# A nanobody against 7,8-dihydroneopterin aldolase

A lone tryptophan marked one edge of this site, the only residue there to sit in a helix. The rest was made of strands and loops bearing hydrophobic side chains, lysines and glutamates. The target was 7,8-dihydroneopterin aldolase from Gammaproteobacteria, an enzyme of folate biosynthesis, and the binder was a nanobody (VHH). All structures and effects on binding described here came from prediction, not from laboratory measurement.

Target sequence: MLDIVSVKGLKVSTTIGILDWEKEILQPLVIDLDMYHSCQEAAVTGNIYDALDYAAVSESVRTLLQGSAWGLIETVAEDVAKHIMERFNVRGMTICVKKPTAVAEAEYVSVTITRGVVSA

Starting nanobody: QVQLQESGGGLVQAGDSLRLSCAASGRTFSIRNMGWFRQAPGKEREFVAGIFWRWGFTHYADFVKGRFTISRDNVKNTVYLQMNSLKPEDTAVYYCAAARRNSPNFREEDFDYWGQGTQVTVSS

Predicted structure:
Amino acid sequence: MLDIVSVKGLKVSTTIGILDWEKEILQPLVIDLDMYHSCQEAAVTGNIYDALDYAAVSESVRTLLQGSAWGLIETVAEDVAKHIMERFNVRGMTICVKKPTAVAEAEYVSVTITRGVVSA
Amino acid sequence: QVQLQESGGGLVQAGDSLRLSCAASGRTFSIRNMGWFRQAPGKEREFVAGIFWRWGFTHYADFVKGRFTISRDNVKNTVYLQMNSLKPEDTAVYYCAAARRNSPNFREEDFDYWGQGTQVTVSS
């Protein structure tokens, strides 16, 4: 059974969108992460090396997103999920990428994906 | 319906600081963006600074980057513009504006509600 370590509401400004004018500006993205991880070892041992370092995950995601210009939020979701799973040895996760500016009248448009090993 | 009330304008010397406030009232839950625009005599109104209300992301015109800071108080439904290192070129009527939509580049035509403006005069 896997527990969930979550980071909710991670805010990043980056270049996002396929339209020419979008390539010239920074726009907000809001990211929610649910990372499937066993918390039992760290809770029992007290060893930080057994815990998922959510601060490092968050900083790594910011760096990834700010290091490139992005087109689709679908691509952002896929690349961030792959990045986290590979770099932090996360076996499965769900990510939600929200773009508040995507549809003027909507509060946001979002893409949610789940990748890797989850409880089914 | 949203009403906007600016305050904090006045006459200052070059190099001084000034803080503008804009209180929103009415159906404030519908606000998505707020921002500051300015209009100098004989010029078109121009964007100064903006904020995404729910998320707090900020955006600035190139000419004010580093000198002005926009912020908000969600409890008071108030947006602020801290203006530092003021120059005579900053002399203008400053307008608070609110939009019911998330405008990615804070275009003037995307704003639905406007204050009456507050005069800022910066003397040499």

Residues are numbered sequentially along each chain, not by an antibody scheme. In each round, a script made one or two replacements in the running best, initially the starting nanobody, and the variant was compared with it.

## The CDR3 loop and the CDR2 aromatics

Round 1 tested S103Y in CDR3, and the predicted verdict was that it made little difference. The binder's Ser103 had only grazed the target's Thr101, whereas tyrosine packed against the target's Ala104. Nearby, the binder's Arg101 gained packing on Glu105, its Asn102 a hydrogen bond to the Ala106 backbone, and its Pro104 contact with Ile25. These additions brought no clear advantage, and serine stayed.

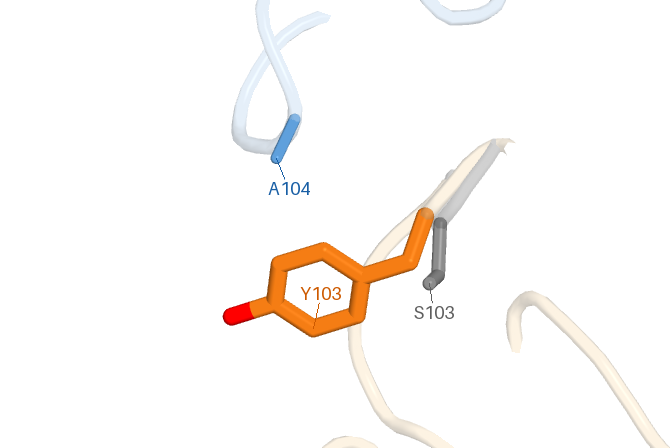
S103Y beside the target's Ala104, with the old side chain in gray, the new one in orange and target residues in blue. Here and below, any dashes link polar atoms that lie close in one sampled model; some don't hold up in repeat predictions, and the text doesn't count them.

Round 2 made F57H in CDR2, and its predicted effect was much weaker binding. The binder's Phe57 had lain against the target's Lys11, Val12, Pro28 and Val30, a largely nonpolar patch of strand. With histidine, the nanobody could not be placed reliably on the target. The smaller, more polar ring probably covered that surface poorly and cost more to bury.

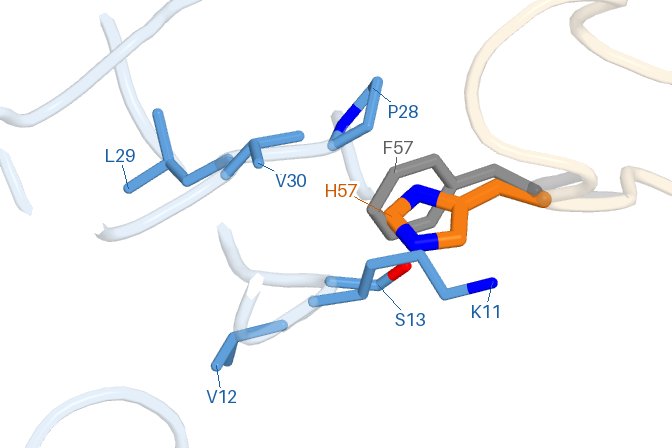
F57H, laid onto the earlier design's pose, with the target's Lys11, Val12, Pro28 and Val30.

Round 3 tried S103H, which was about neutral as far as predicted binding went. Histidine brushed the target's Thr101 and Ala104, little more than serine had done. The binder's Arg54 stopped packing on Glu107 and its Asn102 on Thr101, with no evident cost. The running best was unchanged.

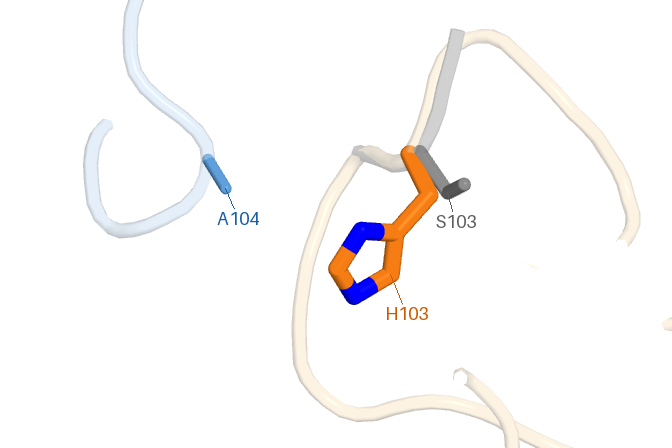
S103H beside the target's Ala104.

In round 4, S103F left predicted affinity close to that of the running best. Like tyrosine, phenylalanine exchanged serine's light touch on the target's Thr101 for packing on Ala104. The binder's Arg101 and Pro104 again picked up Glu105 and Ile25, while its Arg54 lost packing on Glu107. Serine was kept. Since all these rings performed much like serine, position 103 seemed to lie at a tolerant rim of the interface.

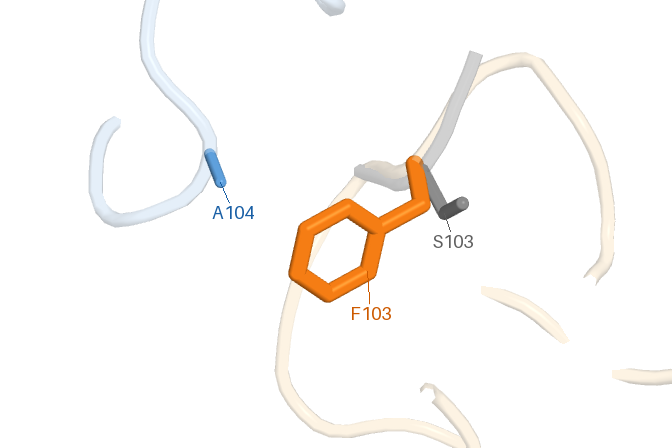
S103F next to the target's Ala104.

Round 5 combined R54Y in CDR2 with P104V in CDR3, and the computed verdict was strongly detrimental. The binder's Arg54 had packed on the target's Glu107 and formed a salt bridge with it, and its Pro104 had rested on Trp21, Gln27 and Thr101. The variant had no dependable pose. Tyrosine removed a positive charge, and branched valine may have fitted badly beside Trp21, but the two effects could not be separated.

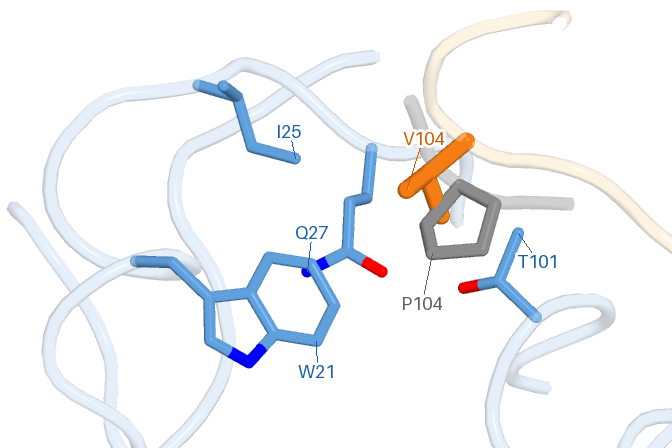
P104V with the target's Trp21, Ile25, Gln27 and Thr101.

Round 6 made W55F in CDR2, and the expected effect was weaker binding. The binder's Trp55 had formed a backbone hydrogen bond with the target's Lys11 and packed across Val30, Lys98, Pro100 and Tyr108. The phenylalanine variant did not settle into a trustworthy pose. A single ring presumably covered less of this broad surface than the fused rings of tryptophan, which was retained.

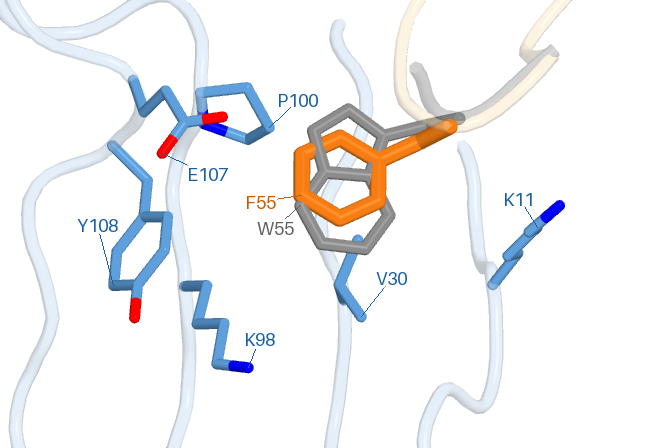
W55F among the target's Lys11, Val30, Lys98, Pro100 and Tyr108.

## The acidic loop and the strands around Pro28

Round 7 introduced R101P in CDR3, which was detrimental to modelled binding. The binder's Arg101 had packed on the target's Ala104 and made a salt bridge with Glu105. Proline kept the packing but could not pair with the glutamate. The binder's Asn102 also lost its hydrogen bond to the Glu107 backbone, and its Arg54 lost packing on that residue. Either the missing charge or proline's constraint on the loop could have been responsible.

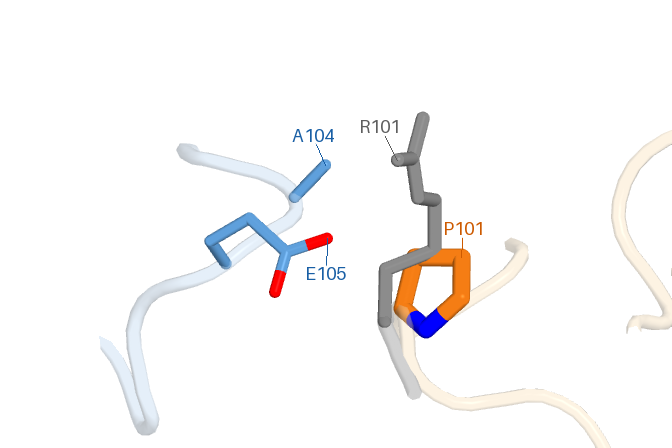
R101P with the target's Ala104 and Glu105.

In round 8, F52R in CDR2 raised predicted affinity over the running best. The binder's Phe52 had packed on the target's Pro28 and Thr101, and arginine kept only Pro28. The binder's Asn102 gained a hydrogen bond to the Ala106 backbone but lost packing on Thr101, and its Arg54 no longer packed on Glu107. The contacts did not readily explain the gain, as Arg52 formed no salt bridge. Its aliphatic stem may have sufficed for Pro28 while its charge suited an acidic target. F52R was carried forward.

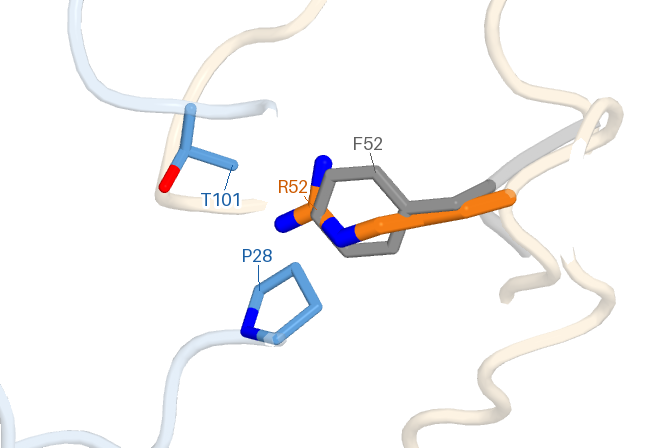
F52R with the target's Pro28 and Thr101.

Round 9 paired F57Y with R101G, and the prediction judged the pair highly detrimental. The binder's Phe57 had covered the target's strand patch, while its Arg101 had contacted Ala104 and Glu105. No reliable pose emerged. Tyrosine would have brought a hydroxyl to a nonpolar surface, and glycine removed a salt bridge and loosened CDR3. Either or both could have caused the loss.

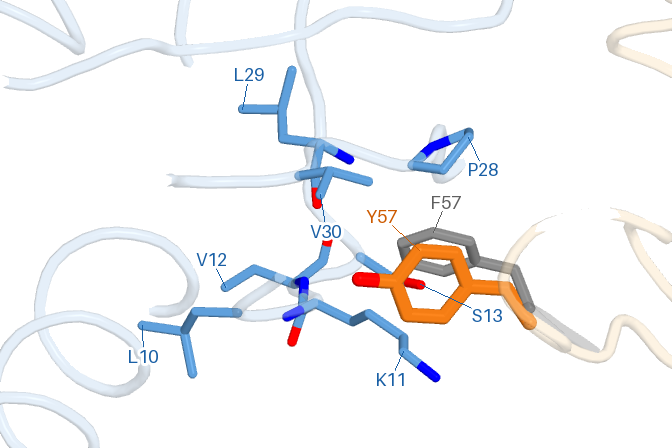
F57Y, laid onto the earlier design's pose, with the target's Lys11, Val12, Pro28 and Val30.

Round 10 joined F57A to S103V, and binding was predicted to be far weaker. The binder's Phe57 had packed on Lys11, Val12, Pro28 and Val30, while its Ser103 had hardly reached Thr101. The variant's position on the target was uncertain. Losing the ring was the more plausible cause, given the earlier tolerance at 103, although valine was never tested there alone.

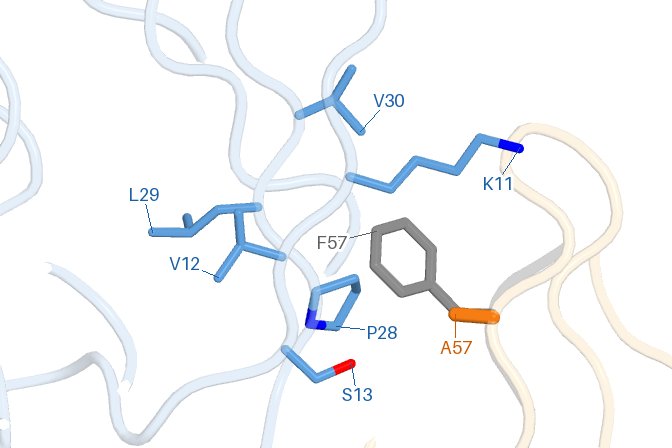
F57A, laid onto the earlier design's pose, with the target's Lys11, Val12, Pro28 and Val30.

Round 11 applied W55F to the design carrying Arg52, and for predicted binding it was detrimental. This time the pose was clear enough to compare. Phenylalanine kept the backbone hydrogen bond to the target's Lys11 and the packing on Val30, Pro100 and Tyr108, but lost the packing on Lys11 that tryptophan made in this design. That supported the idea that the larger ring system mattered, and Trp55 stayed.

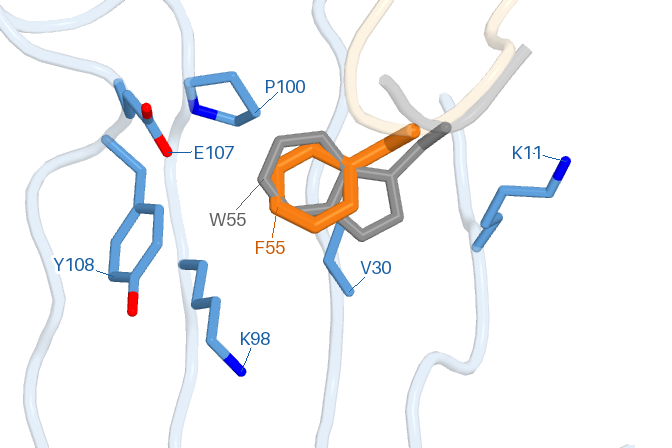
W55F with the target's Lys11, Val30, Pro100 and Tyr108.

## The Trp21 edge, the strand patch and Glu107

In round 12, P104A in CDR3 improved computed affinity relative to the running best. The binder's Pro104 had been touching the target's Trp21 and Thr101, and alanine reached both of these and Gln27. The binder's Asn102 gained packing on the target's Ala104 while losing its hydrogen bond to the Glu107 backbone. A small side chain without proline's backbone restriction may have let the loop settle more snugly. P104A joined F52R in the running best.

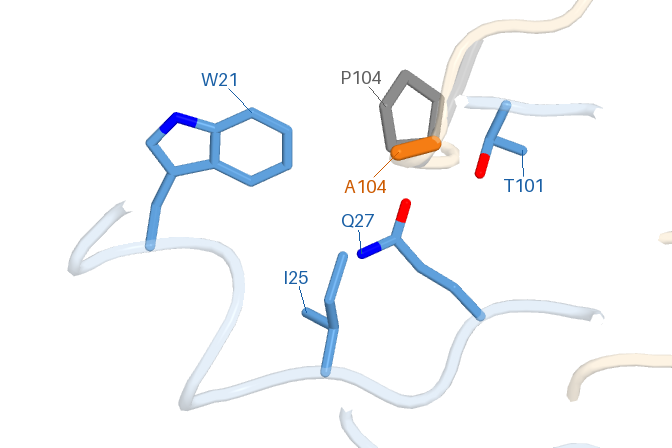
P104A with the target's Trp21, Ile25, Gln27 and Thr101.

Round 13 tested W55I together with F57W, and the modelled verdict was severely detrimental. The binder's Trp55 had bonded to the target's Lys11 and packed on Val30, Pro100 and Tyr108, with Phe57 covering the adjoining strand patch. The variant could not be positioned with confidence. Isoleucine lacked a broad flat face and tryptophan may have been too bulky at 57, though their shares of the loss were unknown. Hydrophobic character alone was apparently not enough for this pair of positions.

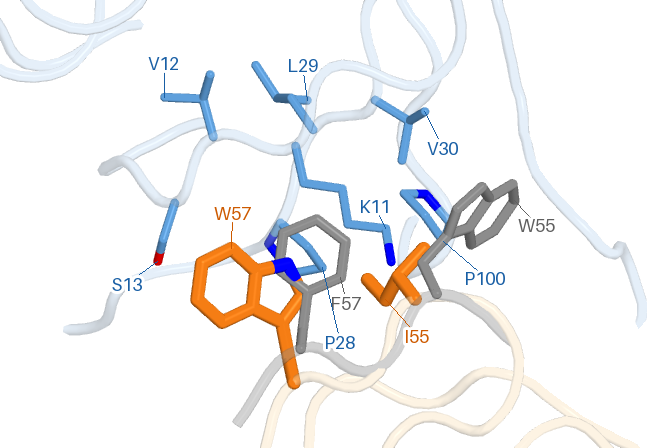
W55I and F57W with the target's Lys11, Val12, Pro28, Val30 and Pro100.

Round 14 made R100P and N105K, both in CDR3, and the predicted effect was stronger binding. Neither arginine nor proline at the binder's position 100 had a lasting contact with the target, and Lys105 packed on the target's Trp21 as Asn105 had. Elsewhere, the binder's Arg32 gained packing on Glu107, and its Arg101 lost the salt bridge with Glu105. Proline may have steadied the loop, and lysine's long, positively charged side chain is well suited to an aromatic face. Neither replacement was tested alone, so the credit belonged to the pair, and both were carried forward.

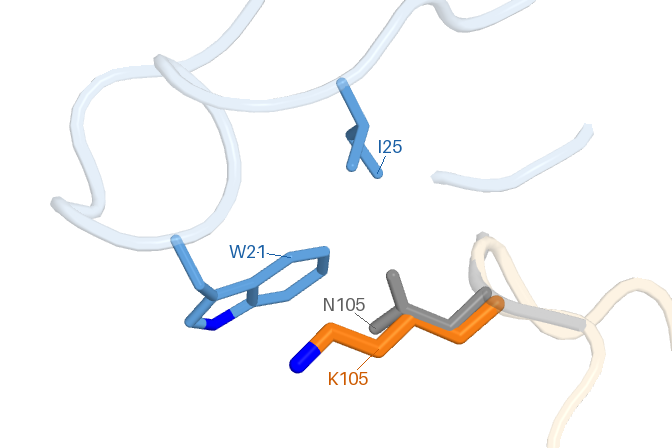
N105K with the target's Trp21 and Ile25.

Round 15 tried F57D, which was very detrimental as far as predicted binding went. In the running best, the binder's Phe57 packed on the target's Lys11, Pro28 and Val30. With aspartate, no convincing pose was found. A short, charged side chain would have left the patch uncovered and been costly to bury, and the nearby Lys11 evidently did not compensate.

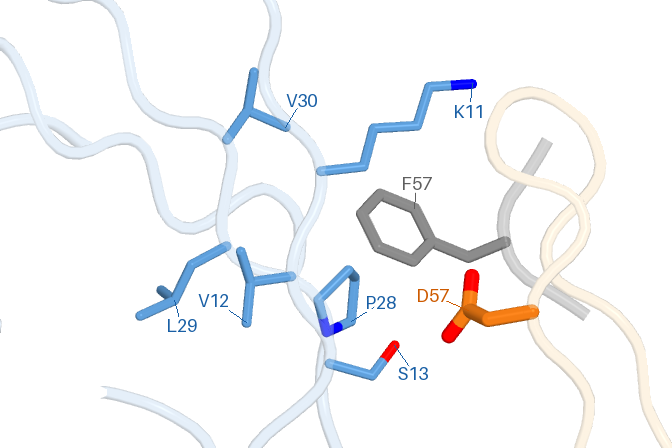
F57D with the target's Lys11, Val12, Pro28 and Val30.

In round 16, R32L in CDR1 lowered expected affinity against the running best. The binder's Arg32 had packed on the target's Glu107 and formed a salt bridge with it. Leucine only skimmed the target's Ala104, Ala106 and Glu107. The binder's Asn102 gained a hydrogen bond to the Pro100 backbone, but this seemingly did not make up for the lost charge pair. Arg32 was kept.

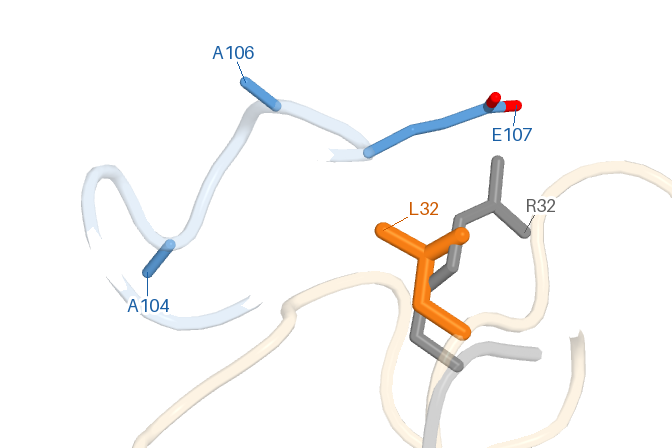
R32L with the target's Ala104, Ala106 and Glu107.

## The interface as a whole

The best design overall came from round 14 and carried F52R, R100P, P104A and N105K. It was predicted to bind far better than the starting nanobody, and its interface was modelled with confidence.

Final nanobody: QVQLQESGGGLVQAGDSLRLSCAASGRTFSIRNMGWFRQAPGKEREFVAGIRWRWGFTHYADFVKGRFTISRDNVKNTVYLQMNSLKPEDTAVYYCAAAPRNSAKFREEDFDYWGQGTQVTVSS

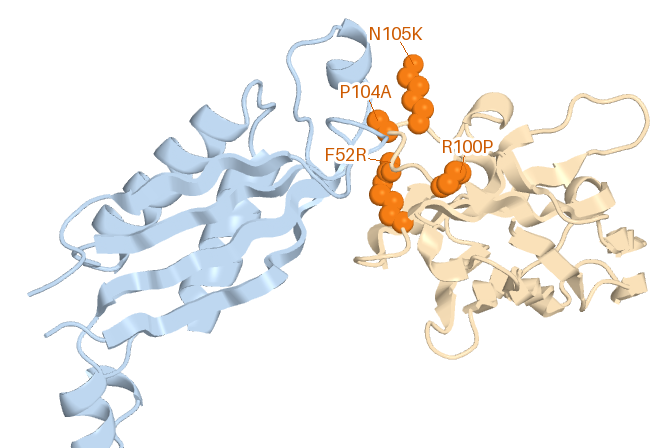
The final complex, with the target in pale blue, the binder in pale orange and the side chains that differ from the start as orange spheres.

At the core, the predictions favored two CDR2 aromatics: Trp55 across the target's Val30, Pro100 and Tyr108, and Phe57 on its Lys11, Pro28 and Val30. Beside them, arginine was preferred to phenylalanine at the binder's position 52.

Along the target's acidic loop, they favored long, positive side chains. The binder's Arg32 and Arg54 both paired with Glu107, though Arg54 was never replaced alone. The binder's Arg101 packed on the target's Ala104, and its salt bridge with Glu105 was absent from the best design. The binder's Asn102, never varied, hydrogen bonded to the loop's backbone. At the target's Trp21, the favored arrangement was a small alanine at binder position 104, with Lys105 and the non-contacting Pro100 adopted as a pair.

The changes to avoid, according to the predictions, were a polar or charged residue at binder position 57, a smaller ring at 55, leucine at 32 and proline at 101. Every variant that gave up Phe57 fared far worse, whereas adding an aromatic ring at 103 made little difference.